# Side-chain replacements in an antibody against 5-carboxymethyl-2-hydroxymuconate isomerase

A polar protein surface is well served by water, and a binder must compensate for every hydrogen bond it displaces there. The site considered here, on 5-carboxymethyl-2-hydroxymuconate isomerase from Pseudomonadota, posed that problem with a mixture of helices, loops containing glycine and serine, and charges of both signs. The binder was an antibody Fv. All structures and binding outcomes below were computed predictions, not measurements.

Target sequence: MPHLHMEYTANLPQLDADKALLRFNHALVASGQFSEFDIKSRALKVETFRVGTGLGERGFVHVKLALLSGRSPEIKKQLSQSLLAVLQELCEWPASVELQLAVEIVDIDRESYAKLSFGH

Starting design: VH: QVQLQQSGPRLVRPSQTLSLTCAISGDSISNGSSVWSWIRQSPSRGLEWLGRTIYFVGFRNEYAVSVKSRITVNPDTSRNQFTLQLNSVTPEDTALYYCARQRFSDEGNAFDYWGQGTLVTVSS VL: QSALTQPASVSGSPGQSITISCTGTSSDIGNNDDITWYQQHPDKAPKVLLYYVSKRYSGVSSRFSGSKSGNTASLTISGLQAEDQADYHCSSFISLNSIVFGGGTKLTVL

Predicted complex (target, then binder):
Amino acid sequence: MPHLHMEYTANLPQLDADKALLRFNHALVASGQFSEFDIKSRALKVETFRVGTGLGERGFVHVKLALLSGRSPEIKKQLSQSLLAVLQELCEWPASVELQLAVEIVDIDRESYAKLSFGH
Amino acid sequence: QVQLQQSGPRLVRPSQTLSLTCAISGDSISNGSSVWSWIRQSPSRGLEWLGRTIYFVGFRNEYAVSVKSRITVNPDTSRNQFTLQLNSVTPEDTALYYCARQRFSDEGNAFDYWGQGTLVTVSS
Amino acid sequence: QSALTQPASVSGSPGQSITISCTGTSSDIGNNDDITWYQQHPDKAPKVLLYYVSKRYSGVSSRFSGSKSGNTASLTISGLQAEDQADYHCSSFISLNSIVFGGGTKLTVL
Repeated sequence: MPHLHMEYTANLPQLDADKALLRFNHALVASGQFSEFDIKSRALKVETFRVGTGLGERGFVHVKLALLSGRSPEIKKQLSQSLLAVLQELCEWPASVELQLAVEIVDIDRESYAKLSFGH
Repeated sequence: QVQLQQSGPRLVRPSQTLSLTCAISGDSISNGSSVWSWIRQSPSRGLEWLGRTIYFVGFRNEYAVSVKSRITVNPDTSRNQFTLQLNSVTPEDTALYYCARQRFSDEGNAFDYWGQGTLVTVSS
Repeated sequence: QSALTQPASVSGSPGQSITISCTGTSSDIGNNDDITWYQQHPDKAPKVLLYYVSKRYSGVSSRFSGSKSGNTASLTISGLQAEDQADYHCSSFISLNSIVFGGGTKLTVL
């Protein structure tokens, strides 16, 4: 059961968010840590944003992976590194934007997490 | 029911290649929620994970550092099986070899189905 | 040599409780809850008992329980029975390319 959230600044026109989410999901399946159907990802385009106090053209893409607690620090590091590699390769990032790409791993409390699945 | 059936030679000479096959029934080698591994067991080393393969947009392999230079895991979708190849074997590679399925889910990363085991002796 | 340390053997009488330890480092055990216990009868493949330290796999008796304190994981078998005589292995899923096992513990039921 992982939840992936991508927030990205509106000044990155080369970014296809739907394709990005699919590529993140591919990397998560390839990690061997999750069942394919359990991976849920979403994106939010940020129209109002600021990076620091400077006036230059700046932007960011921030990916957060929330997963059930208890995985080792090394597995979490490997997951964040894999997602960051995907971010780096997603598209030709605009040279005119001073850009920051980041991935964060967040634990979900395993003992209080509740889920119900329906279907055939 | 998931069953793993192993086959392959039980005696291998030093410096040659150890080759074992694991045939899968009740599941698919291409099931993206299943990870397929080789594990060996010896009195001196206990259980030792060797490597795995997982299918998603092609097969992805990971190998233990101790054998990485000598190991290959070869999946075969048409026969629903996967093989272990371990090159340049020495007597230290003598062990009981298992194939196993690793299930990744909210319930953890356990090896829930194992083959019957193949005792491979490396000797001249 | 395994990265996880288990006693070579333990023994107990029917009806007693016994505990098998599995000790590693902070990265193996202390900061890692992906700890699994396996039971292995002679000439049989291992069978999963517990995962994530203390959760019982489907069909496993409530006589088997698990815990972790510091860098040591523990398997406890209560109400010991003759069929519990087997080898017991712990494992830790340390990284995407590293799964380590304990050396195994032979349980004798007297």

The prefixes H: and L: mark the binder's heavy and light chains, and residues without a prefix belong to the target. Numbering is sequential along each chain and follows no antibody scheme. Each trial modified the best design so far, called the incumbent, and was compared with it.

## Trial 1: L:N31→F + L:S95→N

These replacements put an aromatic ring in CDR-L1 and an amide in CDR-L3. The starting design had no reliable placement on the target, so the old residues' contacts were unknown. The binder bearing the pair was predicted to underperform the incumbent. Its placement was also uncertain, leaving the loss unexplained.

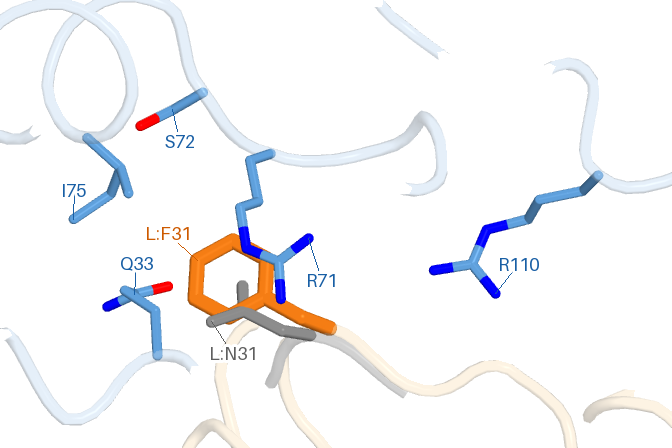
L:N31→F near Q33, R71, S72, I75 and R110, with the old binder laid onto the new pose (old side chain gray, new one orange, target residues blue). Throughout, dashed lines are the polar contacts of just the one model drawn; the text goes by what most predictions agree on, which may be fewer bonds.

## Trial 2: L:N32→W

The next CDR-L1 asparagine, also without known partners, became a bulky tryptophan. Benchmarked against the incumbent, the variant ranked lower for predicted binding. No dependable structure showed why.

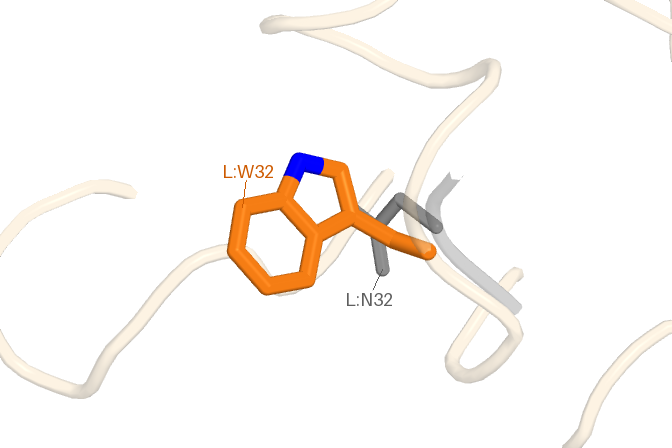
L:N32→W, with the old binder laid onto the new pose and no target residue close enough to draw.

## Trial 3: H:R52→T

In CDR-H2, a long, positive arginine gave way to a short, neutral threonine. Predicted affinity for the target worsened. Neither design docked convincingly, so the decline could not be traced to a contact.

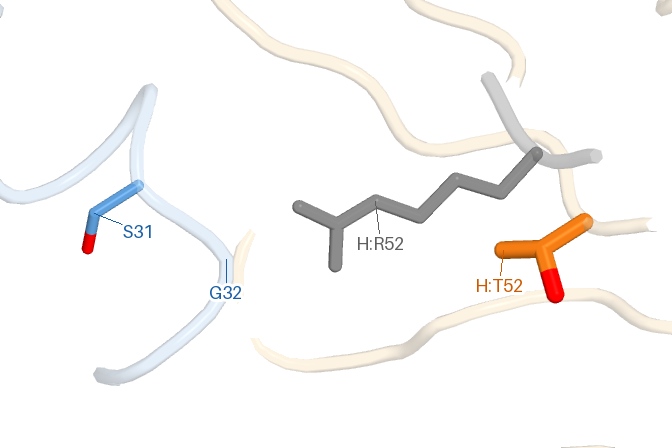
H:R52→T beside the target's S31 and G32.

## Trial 4: H:R60→L + L:N31→D

This pair removed a positive charge from CDR-H2 and added a negative one to CDR-L1. The variant's affinity was expected to sink below the incumbent's, and its pose remained uncertain. Both substitutes for L:N31 had now lost, but each had come with a second replacement, so the position could not be blamed alone.

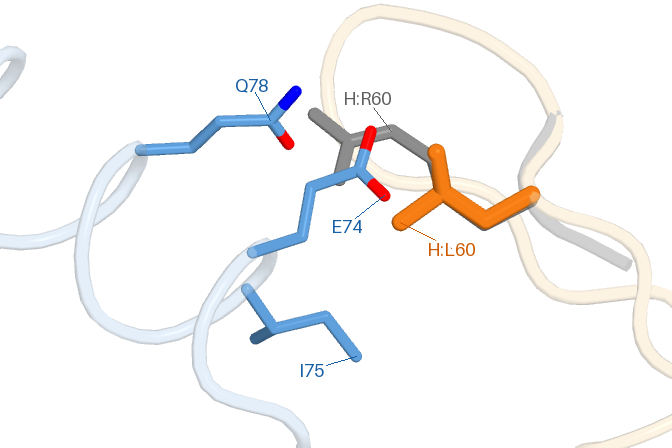
H:R60→L near E74, I75 and Q78, with the old binder laid onto the new pose.

## Trial 5: H:N109→H + L:L96→T

A CDR-H3 asparagine became histidine, and a CDR-L3 leucine became the smaller, more polar threonine. In the predictions, this binder underperformed the incumbent, which was still the starting design. There were no trustworthy contacts to interpret.

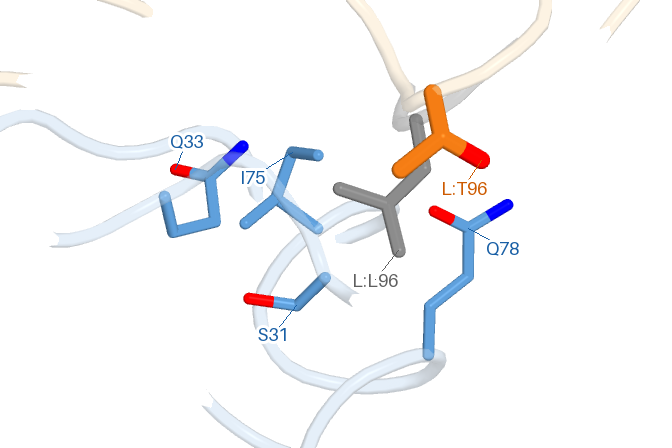
L:L96→T among the target's S31, Q33, I75 and Q78.

## Trial 6: H:G32→S + L:I94→P

Serine replaced a CDR-H1 glycine and proline replaced a CDR-L3 isoleucine, neither of which had assignable contacts. Set against the incumbent, the variant ranked higher for predicted binding, and both replacements were carried forward.

A defined pose emerged, with H:S32 resting against E36 and the backbone of L:P94 hydrogen bonding to S72. Removing glycine and introducing proline both restrict a backbone, so the loops may have been better held in a binding shape. Their separate contributions were unknown.

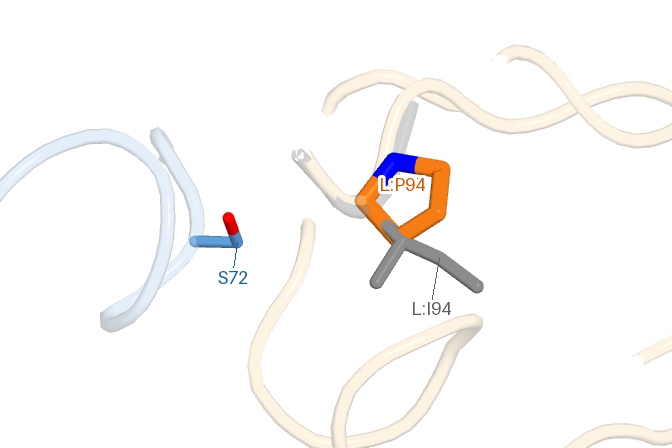
L:I94→P beside the target's S72.

## Trial 7: H:Y55→F + L:S95→R

H:Y55 in CDR-H2, which only grazed V29, lost its hydroxyl, and L:S95, which lay against E74, became arginine. Predicted affinity was maintained, and the incumbent stayed.

H:F55 made no consistent target contact. L:R95 lay against E74 without forming a salt bridge, a reminder that neighboring opposite charges need not pair.

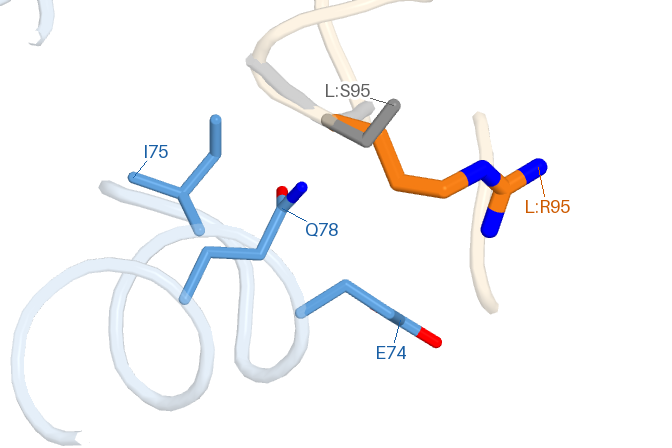
L:S95→R near the target's E74, I75 and Q78.

## Trial 8: H:F104→A + L:F93→Q

Two phenylalanines were replaced: H:F104 in CDR-H3, which covered G32 and Q33, and L:F93 in CDR-L3, which leaned on I75. The variant's predicted affinity rose far above the incumbent's, and it became the new incumbent.

H:A104 still touched G32 and formed a backbone-to-backbone hydrogen bond with S35, while L:Q93 only brushed Q33, S72 and I75. Elsewhere, H:D106 gained a salt bridge to R71, and H:S32 lost its contact with E36. Shedding bulk plausibly let CDR-H3 settle against the target's loops, although either replacement could have driven the gain.

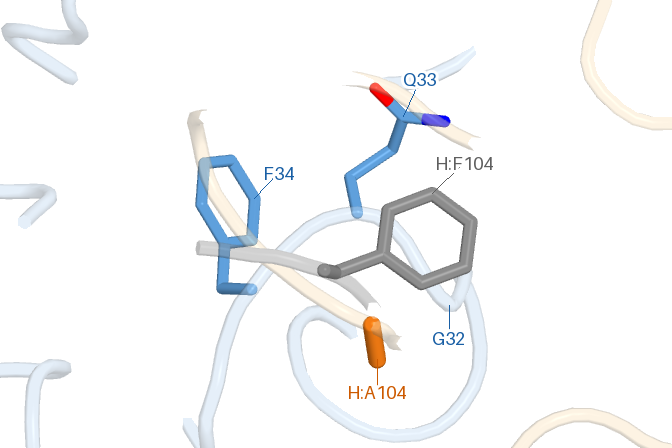
H:F104→A beside the target's G32, Q33 and F34.

## Trial 9: H:D106→L

Leucine, similar in shape but nonpolar, replaced this CDR-H3 aspartate. Besides pairing with R71, H:D106 had hydrogen bonded to the backbone of M1, touched L68 and used its own backbone to bond with R110. It had also sat near the like charge of D38.

The binder bearing leucine was predicted to underperform the incumbent by a wide margin, and it could no longer be placed reliably. The carboxylate's salt bridge and hydrogen bonding apparently outweighed any repulsion from D38.

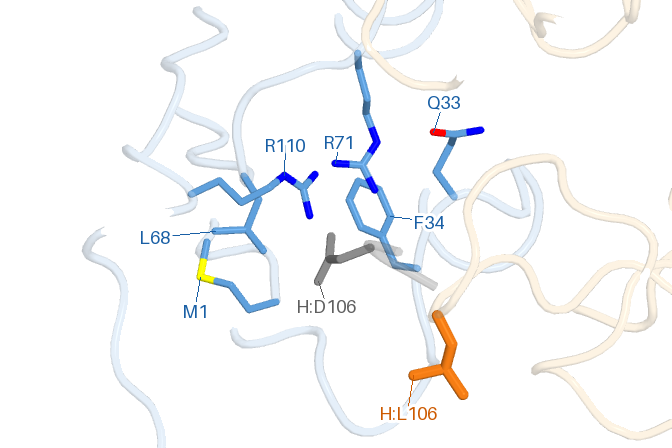
H:D106→L among M1, Q33, F34, L68, R71 and R110, with the variant laid onto the earlier design's pose.

## Trial 10: L:Y52→W

Tryptophan replaced a CDR-L2 tyrosine that lay against G70 and R110 and hydrogen bonded to R110 and the backbone of S69. The variant ranked about equally with the incumbent for predicted binding and was not kept.

L:W52 preserved the packing but neither hydrogen bond. Perhaps the aromatic face mattered most, or the larger ring made up for the missing bonds.

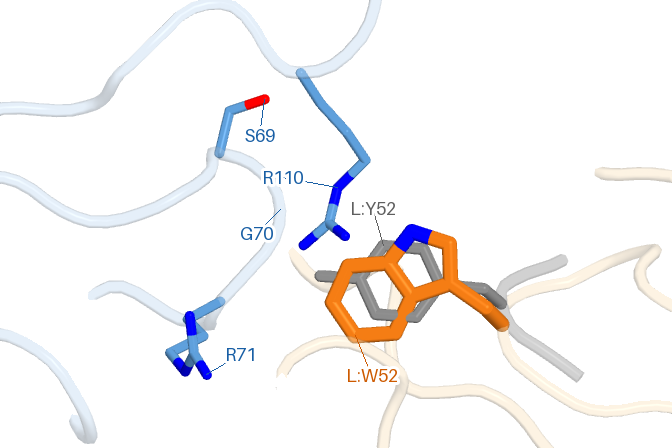
L:Y52→W beside the target's S69, G70, R71 and R110.

## Trial 11: H:F56→M + L:D34→E

H:F56 in CDR-H2, resting on the helix residues H26 and V29, became methionine. L:D34 in CDR-L1, just within reach of G70, was lengthened to glutamate. Computed affinity held steady, and the incumbent remained.

H:M56 kept both helix contacts, and L:E34 formed a salt bridge with R71. That bridge may only have repaid the cost of stripping water from the charges, or the two replacements may have offset each other.

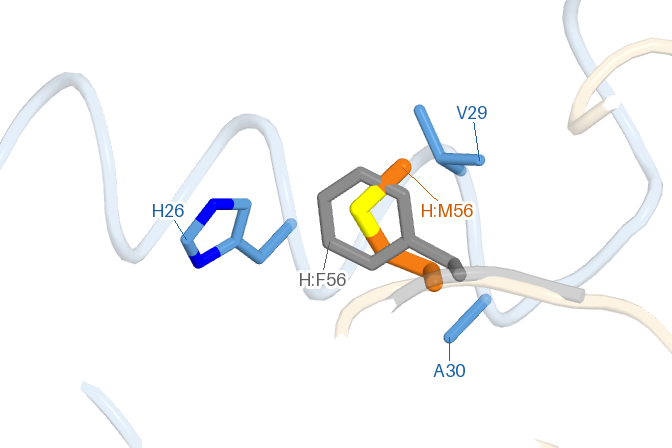
H:F56→M beside the target's H26, V29 and A30.

## Trial 12: H:N109→Y

This CDR-H3 asparagine, in light contact with G32 and Q33, became tyrosine. The variant's modelled affinity fell below the incumbent's.

H:Y109 found no lasting partner on the target, though L:Q93 now packed against I75. A ring may have fitted poorly in this part of the loop, which would also agree with the paired histidine replacement in trial 5.

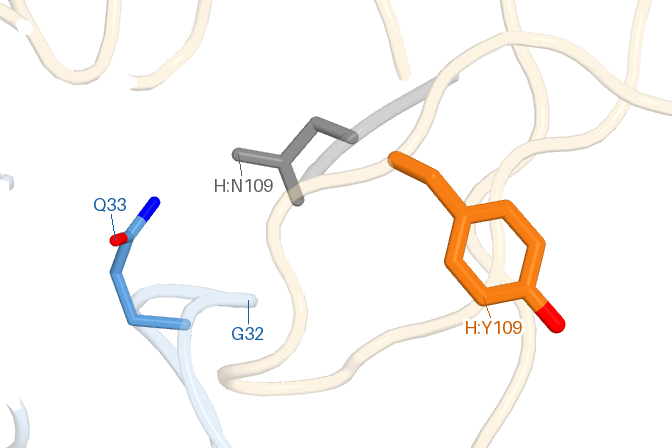
H:N109→Y near the target's G32 and Q33.

## Trial 13: L:Y52→R + L:P94→N

Arginine replaced the tyrosine that engaged S69, G70 and R110, and asparagine replaced the proline whose backbone bonded to S72. The resulting binder was predicted to perform far worse than the incumbent, and its pose became uncertain.

A positive charge could have been repelled by R110 and R71, and losing proline could have loosened CDR-L3. The trial did not separate these possibilities.

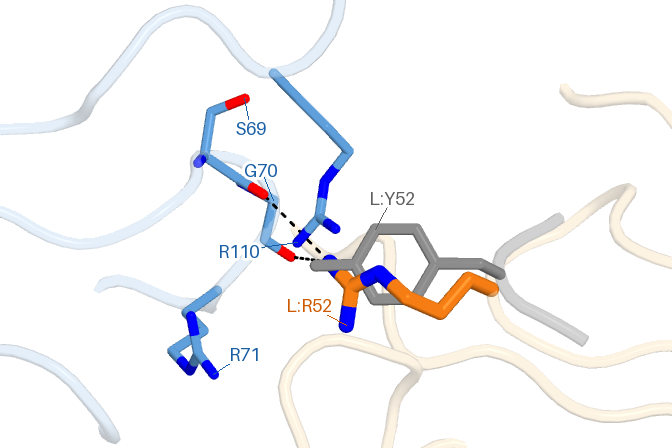
L:Y52→R near the target's S69, G70, R71 and R110.

## Trial 14: H:F56→A

The CDR-H2 phenylalanine lying on H26 and V29 was cut back to alanine. Compared with the incumbent, the variant ranked higher for predicted binding and took its place.

H:A56 sat against V29 and A30. A methyl group probably let the loop fit this helix more closely than phenylalanine or the long methionine had.

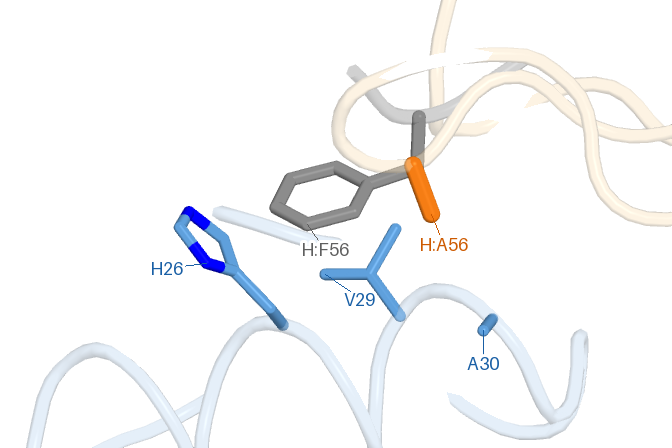
H:F56→A beside the target's H26, V29 and A30.

## Trial 15: H:A56→Y + L:S95→T

The alanine against V29 and A30 became tyrosine, and L:S95, which skimmed S72, E74, I75 and Q78, became threonine. Predicted affinity worsened, and neither replacement was kept.

H:Y56 contacted H26 and V29, as the other large residues had, while L:T95 remained peripheral. H:R52 gained a hydrogen bond to the backbone of S31, but H:I54 lost its packing on A30. This was consistent with a preference for a small residue at H:56, although the threonine may have contributed.

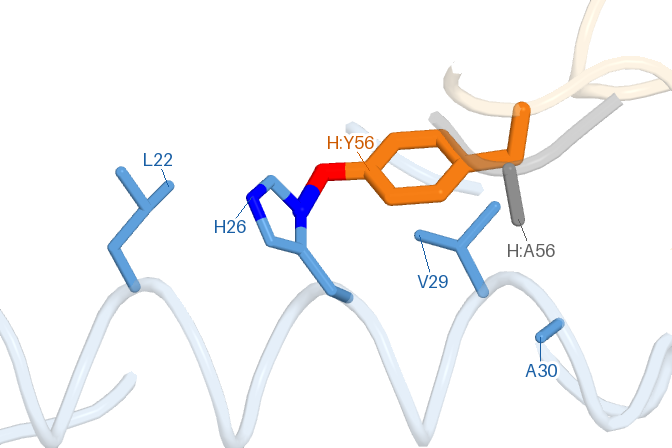
H:A56→Y near the target's L22, H26, V29 and A30.

## Trial 16: H:I54→Y + H:S105→Y

Tyrosines replaced H:I54 in CDR-H2, which rested on A30, and H:S105 in CDR-H3, which lightly touched R71 and the loop from G32 to S35. The variant's affinity was predicted to sink far below the incumbent's.

H:Y54 contacted A30 and G32 and hydrogen bonded to the A30 backbone, while H:Y105 lay against S35. However, H:R52 lost its own bond to the A30 backbone, and L:L96 lost its packing on S31. One or both rings seemed to have made local contacts at the expense of the wider fit.

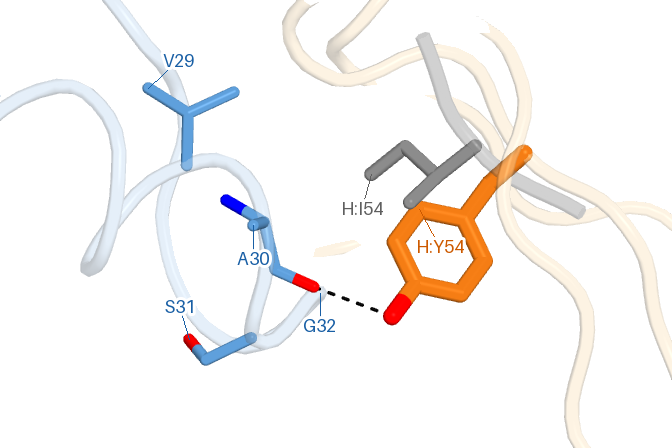
H:I54→Y beside the target's V29, A30, S31 and G32.

## The design bearing H:G32→S + H:F56→A + H:F104→A + L:F93→Q + L:I94→P

The best design overall was the variant from trial 14, which also carried the replacements from trials 6 and 8. It ranked far above the start for predicted binding, and its interface was modelled with confidence.

Final design: VH: QVQLQQSGPRLVRPSQTLSLTCAISGDSISNSSSVWSWIRQSPSRGLEWLGRTIYAVGFRNEYAVSVKSRITVNPDTSRNQFTLQLNSVTPEDTALYYCARQRASDEGNAFDYWGQGTLVTVSS VL: QSALTQPASVSGSPGQSITISCTGTSSDIGNNDDITWYQQHPDKAPKVLLYYVSKRYSGVSSRFSGSKSGNTASLTISGLQAEDQADYHCSSQPSLNSIVFGGGTKLTVL

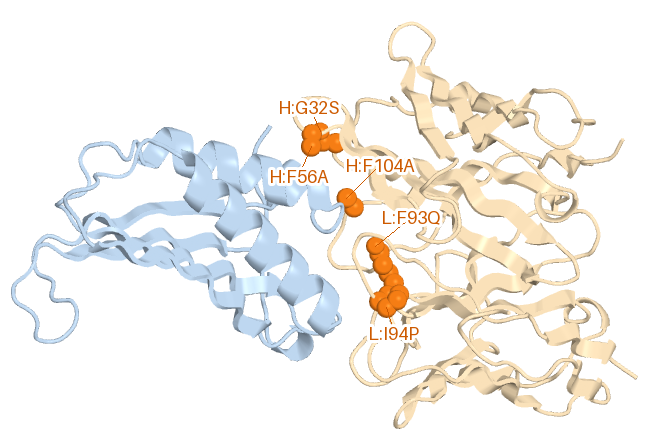
The whole final complex, with the target pale blue, the binder pale orange and the side chains that differ from the start as orange spheres.

## What this target wanted from a binder

The predictions favored an aspartate at H:106, paired with R71 and hydrogen bonded to the M1 backbone. Against G70 and R110 they favored an aromatic residue at L:52, where tyrosine and tryptophan served about equally.

Along the helix bearing V29 and A30, they favored alanine at H:56. In the final model, H:I54 and H:R60 also packed against A30, H:R52 bonded to its backbone, and H:V57 touched H26. L:L96 reached across S31, Q33, I75 and Q78, while CDR-L1 lay along G70, S72 and P73. The side-chain preferences of these supporting positions were less well established.

Other preferences rested on paired replacements. A small H:A104, bonded through its backbone to S35, was favored together with a polar L:Q93. A rigid L:P94 beside S72 was favored together with H:S32, which again touched E36 in the final model.

The predictions argued against making H:106 nonpolar, restoring bulk at H:56 or placing a ring at H:109. They also strongly disfavored tyrosines at H:54 and H:105 together, and arginine at L:52 combined with loss of the CDR-L3 proline. Overall, they favored compact side chains facing the stretch from V29 to S35, with a carboxylate and an aromatic ring meeting the target's two arginines.